Engineer: The target is an importin N-terminal domain-containing protein from Gammaproteobacteria, possibly just one domain of it: MSTLSTKKLLNSKWTKLNPENKEKHFLVVRIDRDEEEQIVDCVIEAVLSRRQSHIKWRDLADSTQWQSGWSR

The starting design is an 80-residue minibinder: MSRKERIMAAIDEILELLEQIFEYVPGNEEAIALQKKIIRQKKKGEGDEKALQVLVEYLREEHRMDKAEYERRKANGENQ

Backbone model:
Amino acid sequence: MSTLSTKKLLNSKWTKLNPENKEKHFLVVRIDRDEEEQIVDCVIEAVLSRRQSHIKWRDLADSTQWQSGWSR
Amino acid sequence: MSRKERIMAAIDEILELLEQIFEYVPGNEEAIALQKKIIRQKKKGEGDEKALQVLVEYLREEHRMDKAEYERRKANGENQ
């Protein structure tokens, strides 16, 4: 059984399984936490377009949409 | 090396990797669009060092895979 670990979330690499706008590969570039150490913002960057967007970090745990790592 | 020097070195490596990829995969629209953005960034002297190093890492692997596929096709007589 595996869970998404927040310890290594920053700088983690991701593949979107249903890419939009030809954006398939992503990097987590920023994590903001509140005073209780809860993640309140997660910014990902599409590697090729370099576009950044805000997501809910738990979205990355949805294995129907995201795969850990950069895969072809 | 200074931060500025590392940024410019990363930009130069990205451009070199893209030129090599074009020899193996002509007409890759995403790579062409990226090349244009990186050339513009070079002319402005701007860059985020961390983001550029990520792109270097990404393109080194893409180049390796594109070269291997090109050589496989050439060995099998599949090149156009």

What does the site look like?

Analyst: All structures and binding effects here are computed predictions, not measurements. The target presents K13, H25, L27, E45 and R50 on strands, and K22, V47, L48, W70, S71 and R72 on loops, forming a hydrophobic patch with basic residues around it.

On binder helix 3, V54 and Y58 cover that patch, E57 pairs with target K13, and E62, M65 and D66 gather around target R72. On helix 2, E29 and E30 meet target K22, while K37 and Q41 hydrogen-bond to the target's S49 backbone and R50, respectively.

Engineer: What do the mutations E23Q and E61F do in the first round?

Analyst: Their predicted effect is strongly positive, and this becomes the working design. Position 23, on helix 1, has no lasting target contact either way. On helix 3, an unengaged glutamate gives way to a phenylalanine lying against target H25, W70 and S71. That aromatic packing is a plausible cause, though the mutations come together. The binder also shifts, bringing E57 against target W70 and losing the polar links made by E29, K37 and Q41.

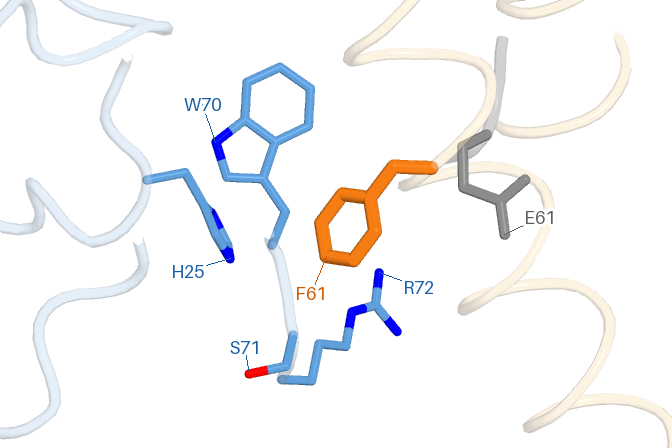
E61F beside target H25, W70, S71 and R72, with the old side chain gray, the new one orange and target residues blue. The close-ups each come from a single predicted structure, whose polar contacts are dashed; some don't hold up in repeat predictions, and the text doesn't count them.

Engineer: What about A31L?

Analyst: The predicted effect is positive, so it joins the working design. Alanine on helix 2 makes no stable contact, whereas leucine just reaches target L48. Extra hydrophobic cover may help, but so light a touch explains little.

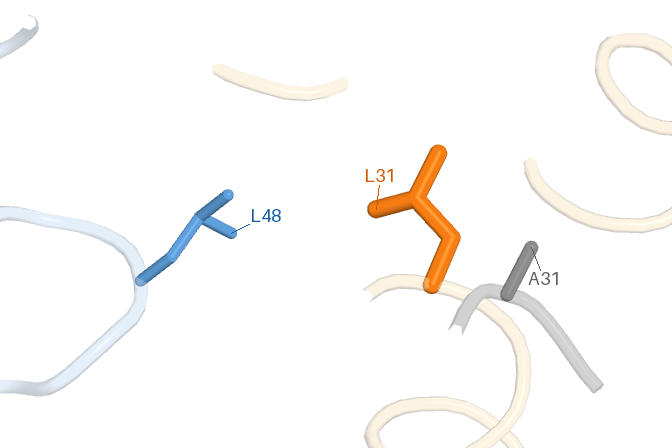
A31L with target L48.

Engineer: And A51T together with F61W?

Analyst: The predicted effect is neutral, and neither is kept. On helix 3, threonine rests against target R50, which alanine only grazes. Tryptophan keeps the phenylalanine's partners and adds target R72, while binder Q41 and L55 also gain contacts. A larger ring seems tolerated, but more contacts need not mean a better design.

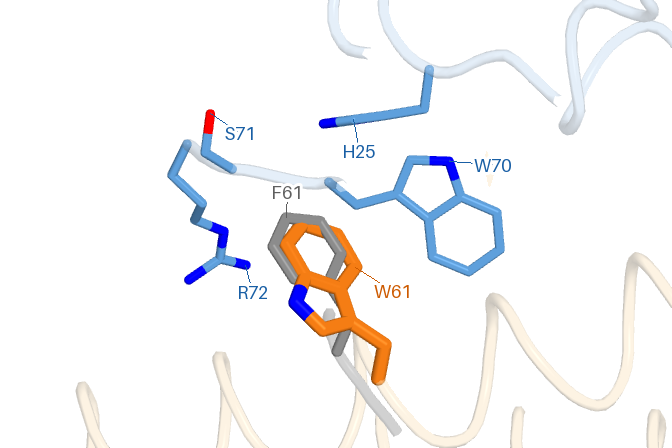
F61W among target H25, W70, S71 and R72.

Engineer: How do E30S and E57M fare?

Analyst: Their predicted effect is negative. Serine still brushes target K22 but no longer L48. Methionine preserves the packing against target W70 while giving up the salt bridge to target K13. Losing that charge pair may be the cost, although this round cannot separate the two mutations.

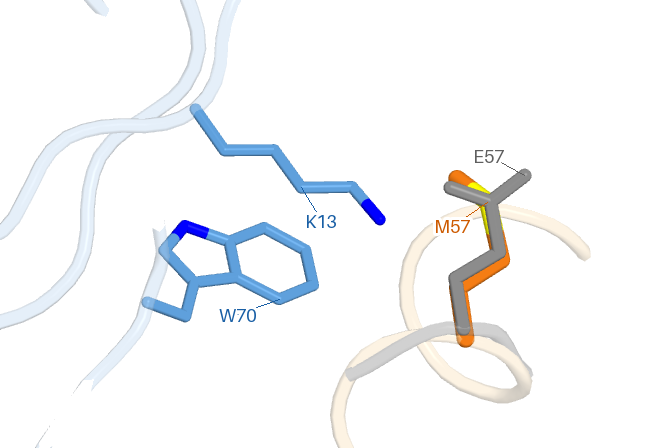
E57M with target K13 and W70.

Engineer: What happens with F61Y?

Analyst: It has a negative predicted effect. Tyrosine stays against target W70 and S71 and adds a hydrogen bond to the S71 backbone, but loses target H25. The new bond apparently fails to repay the lost packing or the cost of taking a hydroxyl out of water.

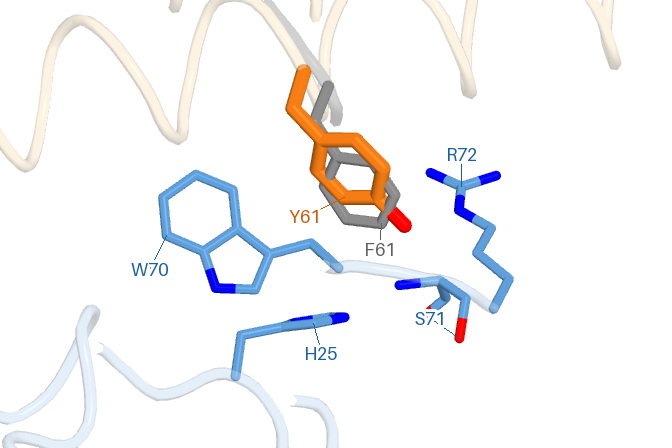
F61Y beside target H25, W70, S71 and R72.

Engineer: And Y58N with D66L?

Analyst: The predicted effect is strongly negative. In the working design, Y58 hydrogen-bonds to target H25 and nestles among H25, V47, L48 and W70, while binder D66 pairs with target R72. The variant cannot be placed reliably, so its contacts are unknown. Removing both a central ring and a complementary charge probably undermines helix 3's hold.

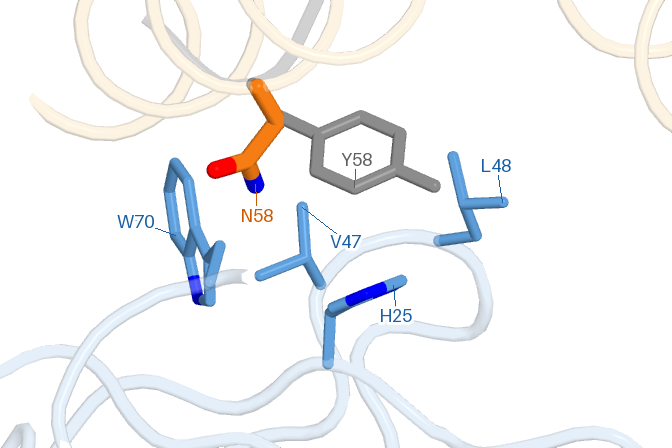
Y58N laid onto the working design's pose, with target H25, V47, L48 and W70.

Engineer: What comes of E57L and D66E?

Analyst: This pair is negative in its predicted effect. E66 retains the salt bridge to target R72, and binder D48 gains one to target R50. Leucine, however, loses the bridge to target K13 and only skims W70. Both hydrophobic replacements of E57 accompany a setback, suggesting that its charge matters, though neither comes alone.

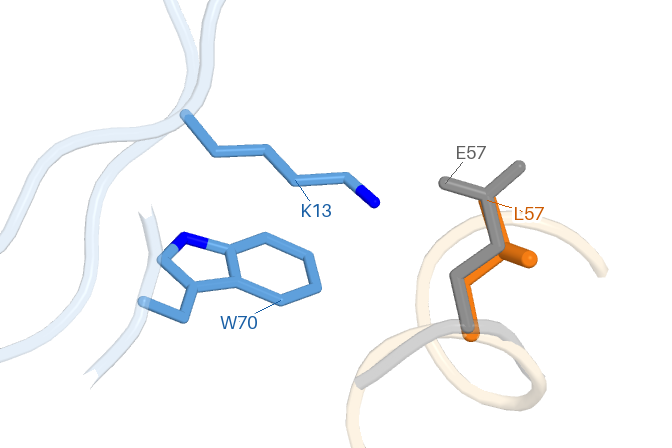
E57L with target K13 and W70.

Engineer: How about L31M plus E62K?

Analyst: The predicted effect is large and negative. Methionine touches target L48 as lightly as leucine does. Reversing the charge at 62 removes its salt bridge to target R72, and the bridge from binder D66 goes too. Disruption of this acidic cluster looks the likelier cause.

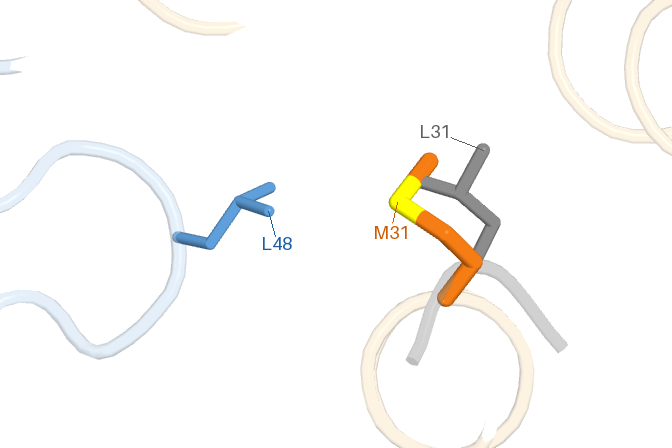
L31M with target L48.

Engineer: What do A51V and L55I give?

Analyst: A negative predicted effect. Valine sits more fully against target R50 than alanine, but isoleucine loses leucine's faint contact with target L48. Both new side chains branch close to the backbone, which helices tend to dislike, so the cost might lie partly within helix 3.

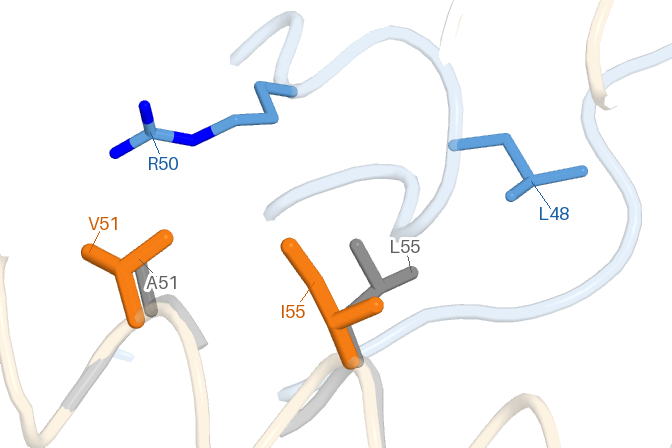
A51V and L55I with target L48 and R50.

Engineer: And the binder mutations K50L and F61D?

Analyst: Together their predicted effect is strongly negative. Binder position 50 stays out of contact. Aspartate gives up the ring's packing against target H25, W70 and S71 and merely grazes R72, although binder L31 settles closer to target L48. A short, charged group is probably a poor match for that aromatic surface, even with an arginine nearby.

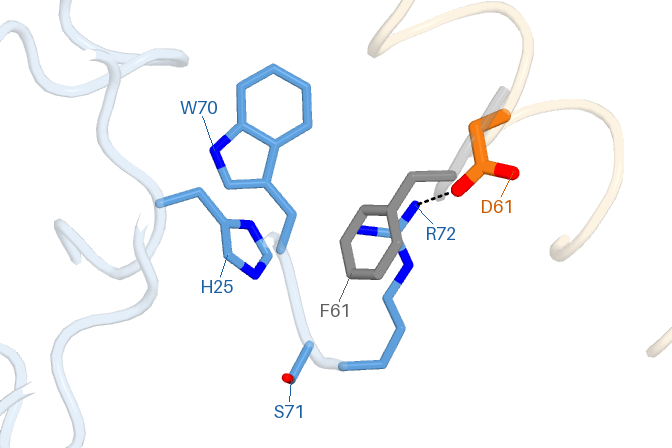
F61D among target H25, W70, S71 and R72.

Engineer: What does F61N do?

Analyst: Its predicted effect is strongly negative too. Asparagine trades the ring's packing for a hydrogen bond to the backbone of target W70. Since it is uncharged and comes alone, the loss at this position evidently does not require a misplaced charge.

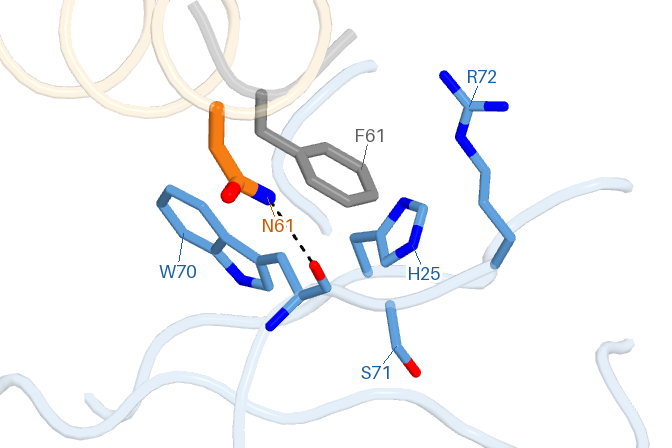
F61N with target H25, W70, S71 and R72.

Engineer: And F61V?

Analyst: Again there is a large negative predicted effect. Valine holds on to target W70 but loses H25 and S71. The binder shifts, and E62 parts from target R72. Hydrophobicity alone seems insufficient without the reach and flat face of a ring.

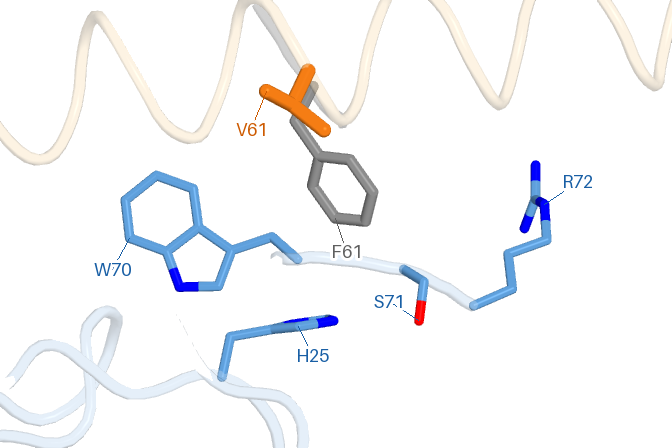
F61V beside target H25, W70, S71 and R72.

Engineer: How does F61Q compare with the working design?

Analyst: The predicted effect is negative, so F61 stays. Glutamine replaces the ring's contacts with a hydrogen bond to the target's W70 backbone, while binder L31, V54 and L55 gain packing. Those gains may explain why it costs less than asparagine.

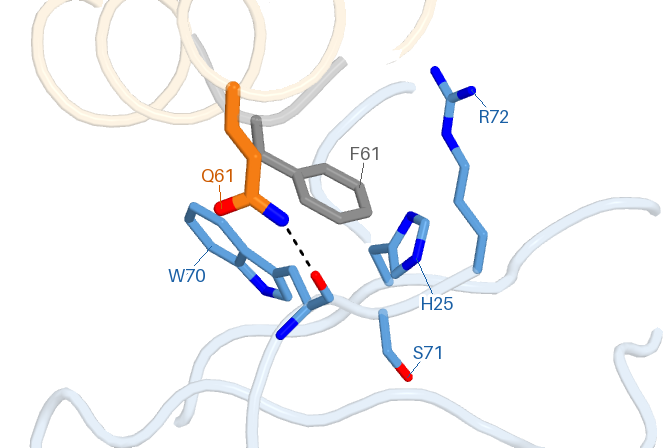
F61Q among target H25, W70, S71 and R72.

Engineer: What about L34K?

Analyst: That mutation has a strongly negative predicted effect. Leucine on helix 2 only brushes target L48, and lysine finds no lasting partner. The contacts don't explain so large a drop. Perhaps leucine supports the binder's own packing, or added positive charge is unwelcome near this basic site.

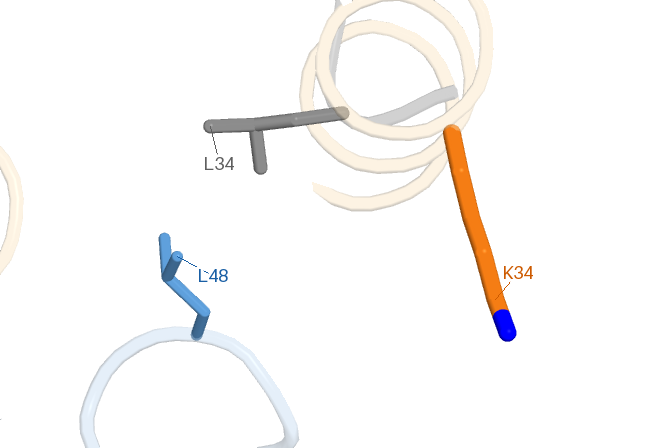
L34K with target L48.

Engineer: What follows from E30Q and D66W?

Analyst: The predicted effect is strongly negative. Beforehand, E30 lightly touches target K22 and L48, and D66 forms a salt bridge with target R72. Afterward, no dependable binding arrangement emerges. Tryptophan cannot supply that bridge, which is a possible reason, but this round alone cannot divide the blame.

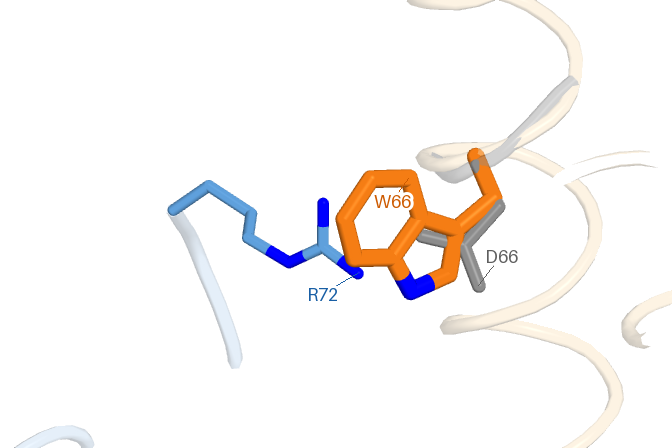
D66W superimposed on the working design's pose, with target R72.

Engineer: And K37E?

Analyst: The predicted effect is essentially nil, and K37 remains. Neither side chain at this helix 2 position holds a target contact in the current pose, which probably explains why reversing the charge is tolerated. Binder F61 picks up packing against target R72 without evident benefit.

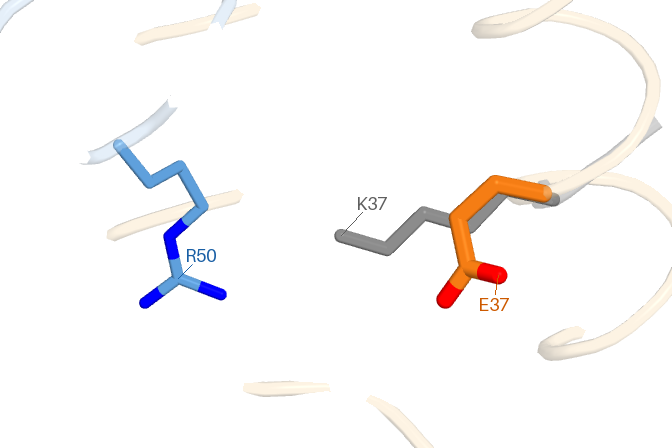
K37E with target R50.

Engineer: How do L31R and A51Q turn out?

Analyst: Their predicted effect is neutral, leaving the working design unchanged. Glutamine turns alanine's glancing contact with target R50 into packing and a hydrogen bond. Arginine exchanges leucine's light touch on target L48 for a position near the like-charged target R72. A gain and a penalty may cancel, or both may be small.

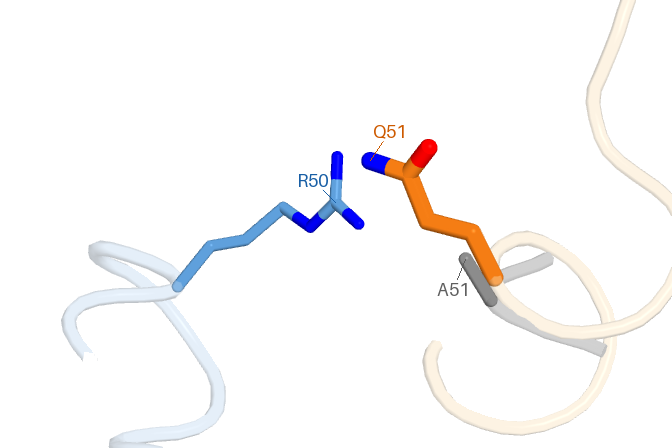
A51Q with target R50.

Engineer: What about E30Q with A51Y?

Analyst: The predicted effect is positive, and both enter the working design. Where glutamate only skims the target, Q30 hydrogen-bonds to the target's K22 backbone and rests against L48. Tyrosine reaches much farther than alanine, lying along target R50 and hydrogen-bonding to the V47 backbone. Binder L31 also packs against target L48, and D48, in a binder loop, pairs with target R50. Both new residues combine packing with a backbone hydrogen bond, so either could contribute. E30Q's presence here also points toward D66W as the trouble in their shared round.

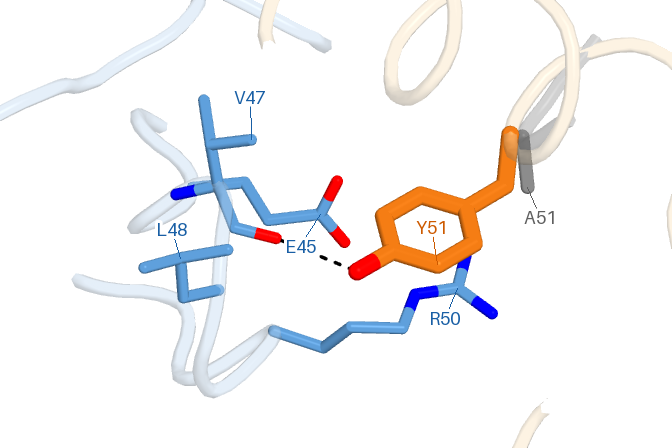
A51Y with target E45, V47, L48 and R50.

Engineer: And A33E with I39K?

Analyst: The predicted effect is neutral, and they are not carried forward. Neither helix 2 position engages the target before or after, so the new charges presumably have little to act on at the interface.

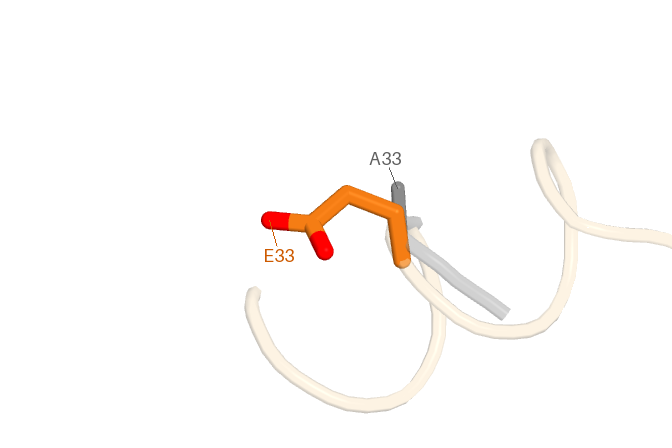
A33E, with no target residue near enough to draw.

Engineer: Which design comes out best overall?

Analyst: The one carrying E23Q, E30Q, A31L, A51Y and E61F. Its predicted binding is far better than the start's, and its interface is modelled with confidence. Its sequence is: MSRKERIMAAIDEILELLEQIFQYVPGNEQLIALQKKIIRQKKKGEGDEKYLQVLVEYLRFEHRMDKAEYERRKANGENQ

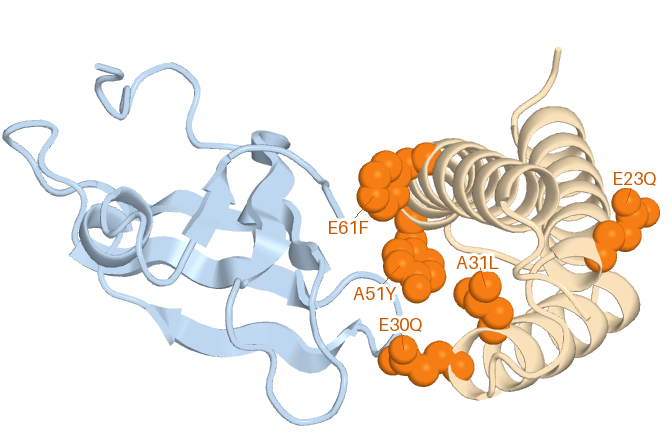
The final complex, with the target pale blue, the binder pale orange and side chains that differ from the start as orange spheres.

Engineer: So what does this target want from a binder?

Analyst: The predictions favor an aromatic and hydrophobic center on helix 3. Binder V54 covers target L27 and V47, Y58 spans target H25, V47, L48 and W70, and F61 lies against target H25, W70 and S71. The evidence is clearest at 61, where phenylalanine beats tyrosine, glutamine, asparagine and valine in single mutations, and tryptophan appears tolerated in a pair.

Around that center, they favor acids facing the target's basic residues: binder E57 for K13, E29 for K22, D48 for R50, and E62 and D66 for R72, with binder M65 packing alongside. At the edges, the preferred combination has Q30 and Y51 bonding to the target backbone and L31 against target L48, although those two hydrogen bonds are only assessed together.

They disfavor small or polar residues at 61 and lysine in place of L34. Paired mutations also argue, less directly, against losing the Y58 ring, removing the negative charge at 57, 62 or 66, or combining valine at 51 with isoleucine at 55. Hydrogen bonds appear most useful here when they add to existing packing and cost none of it.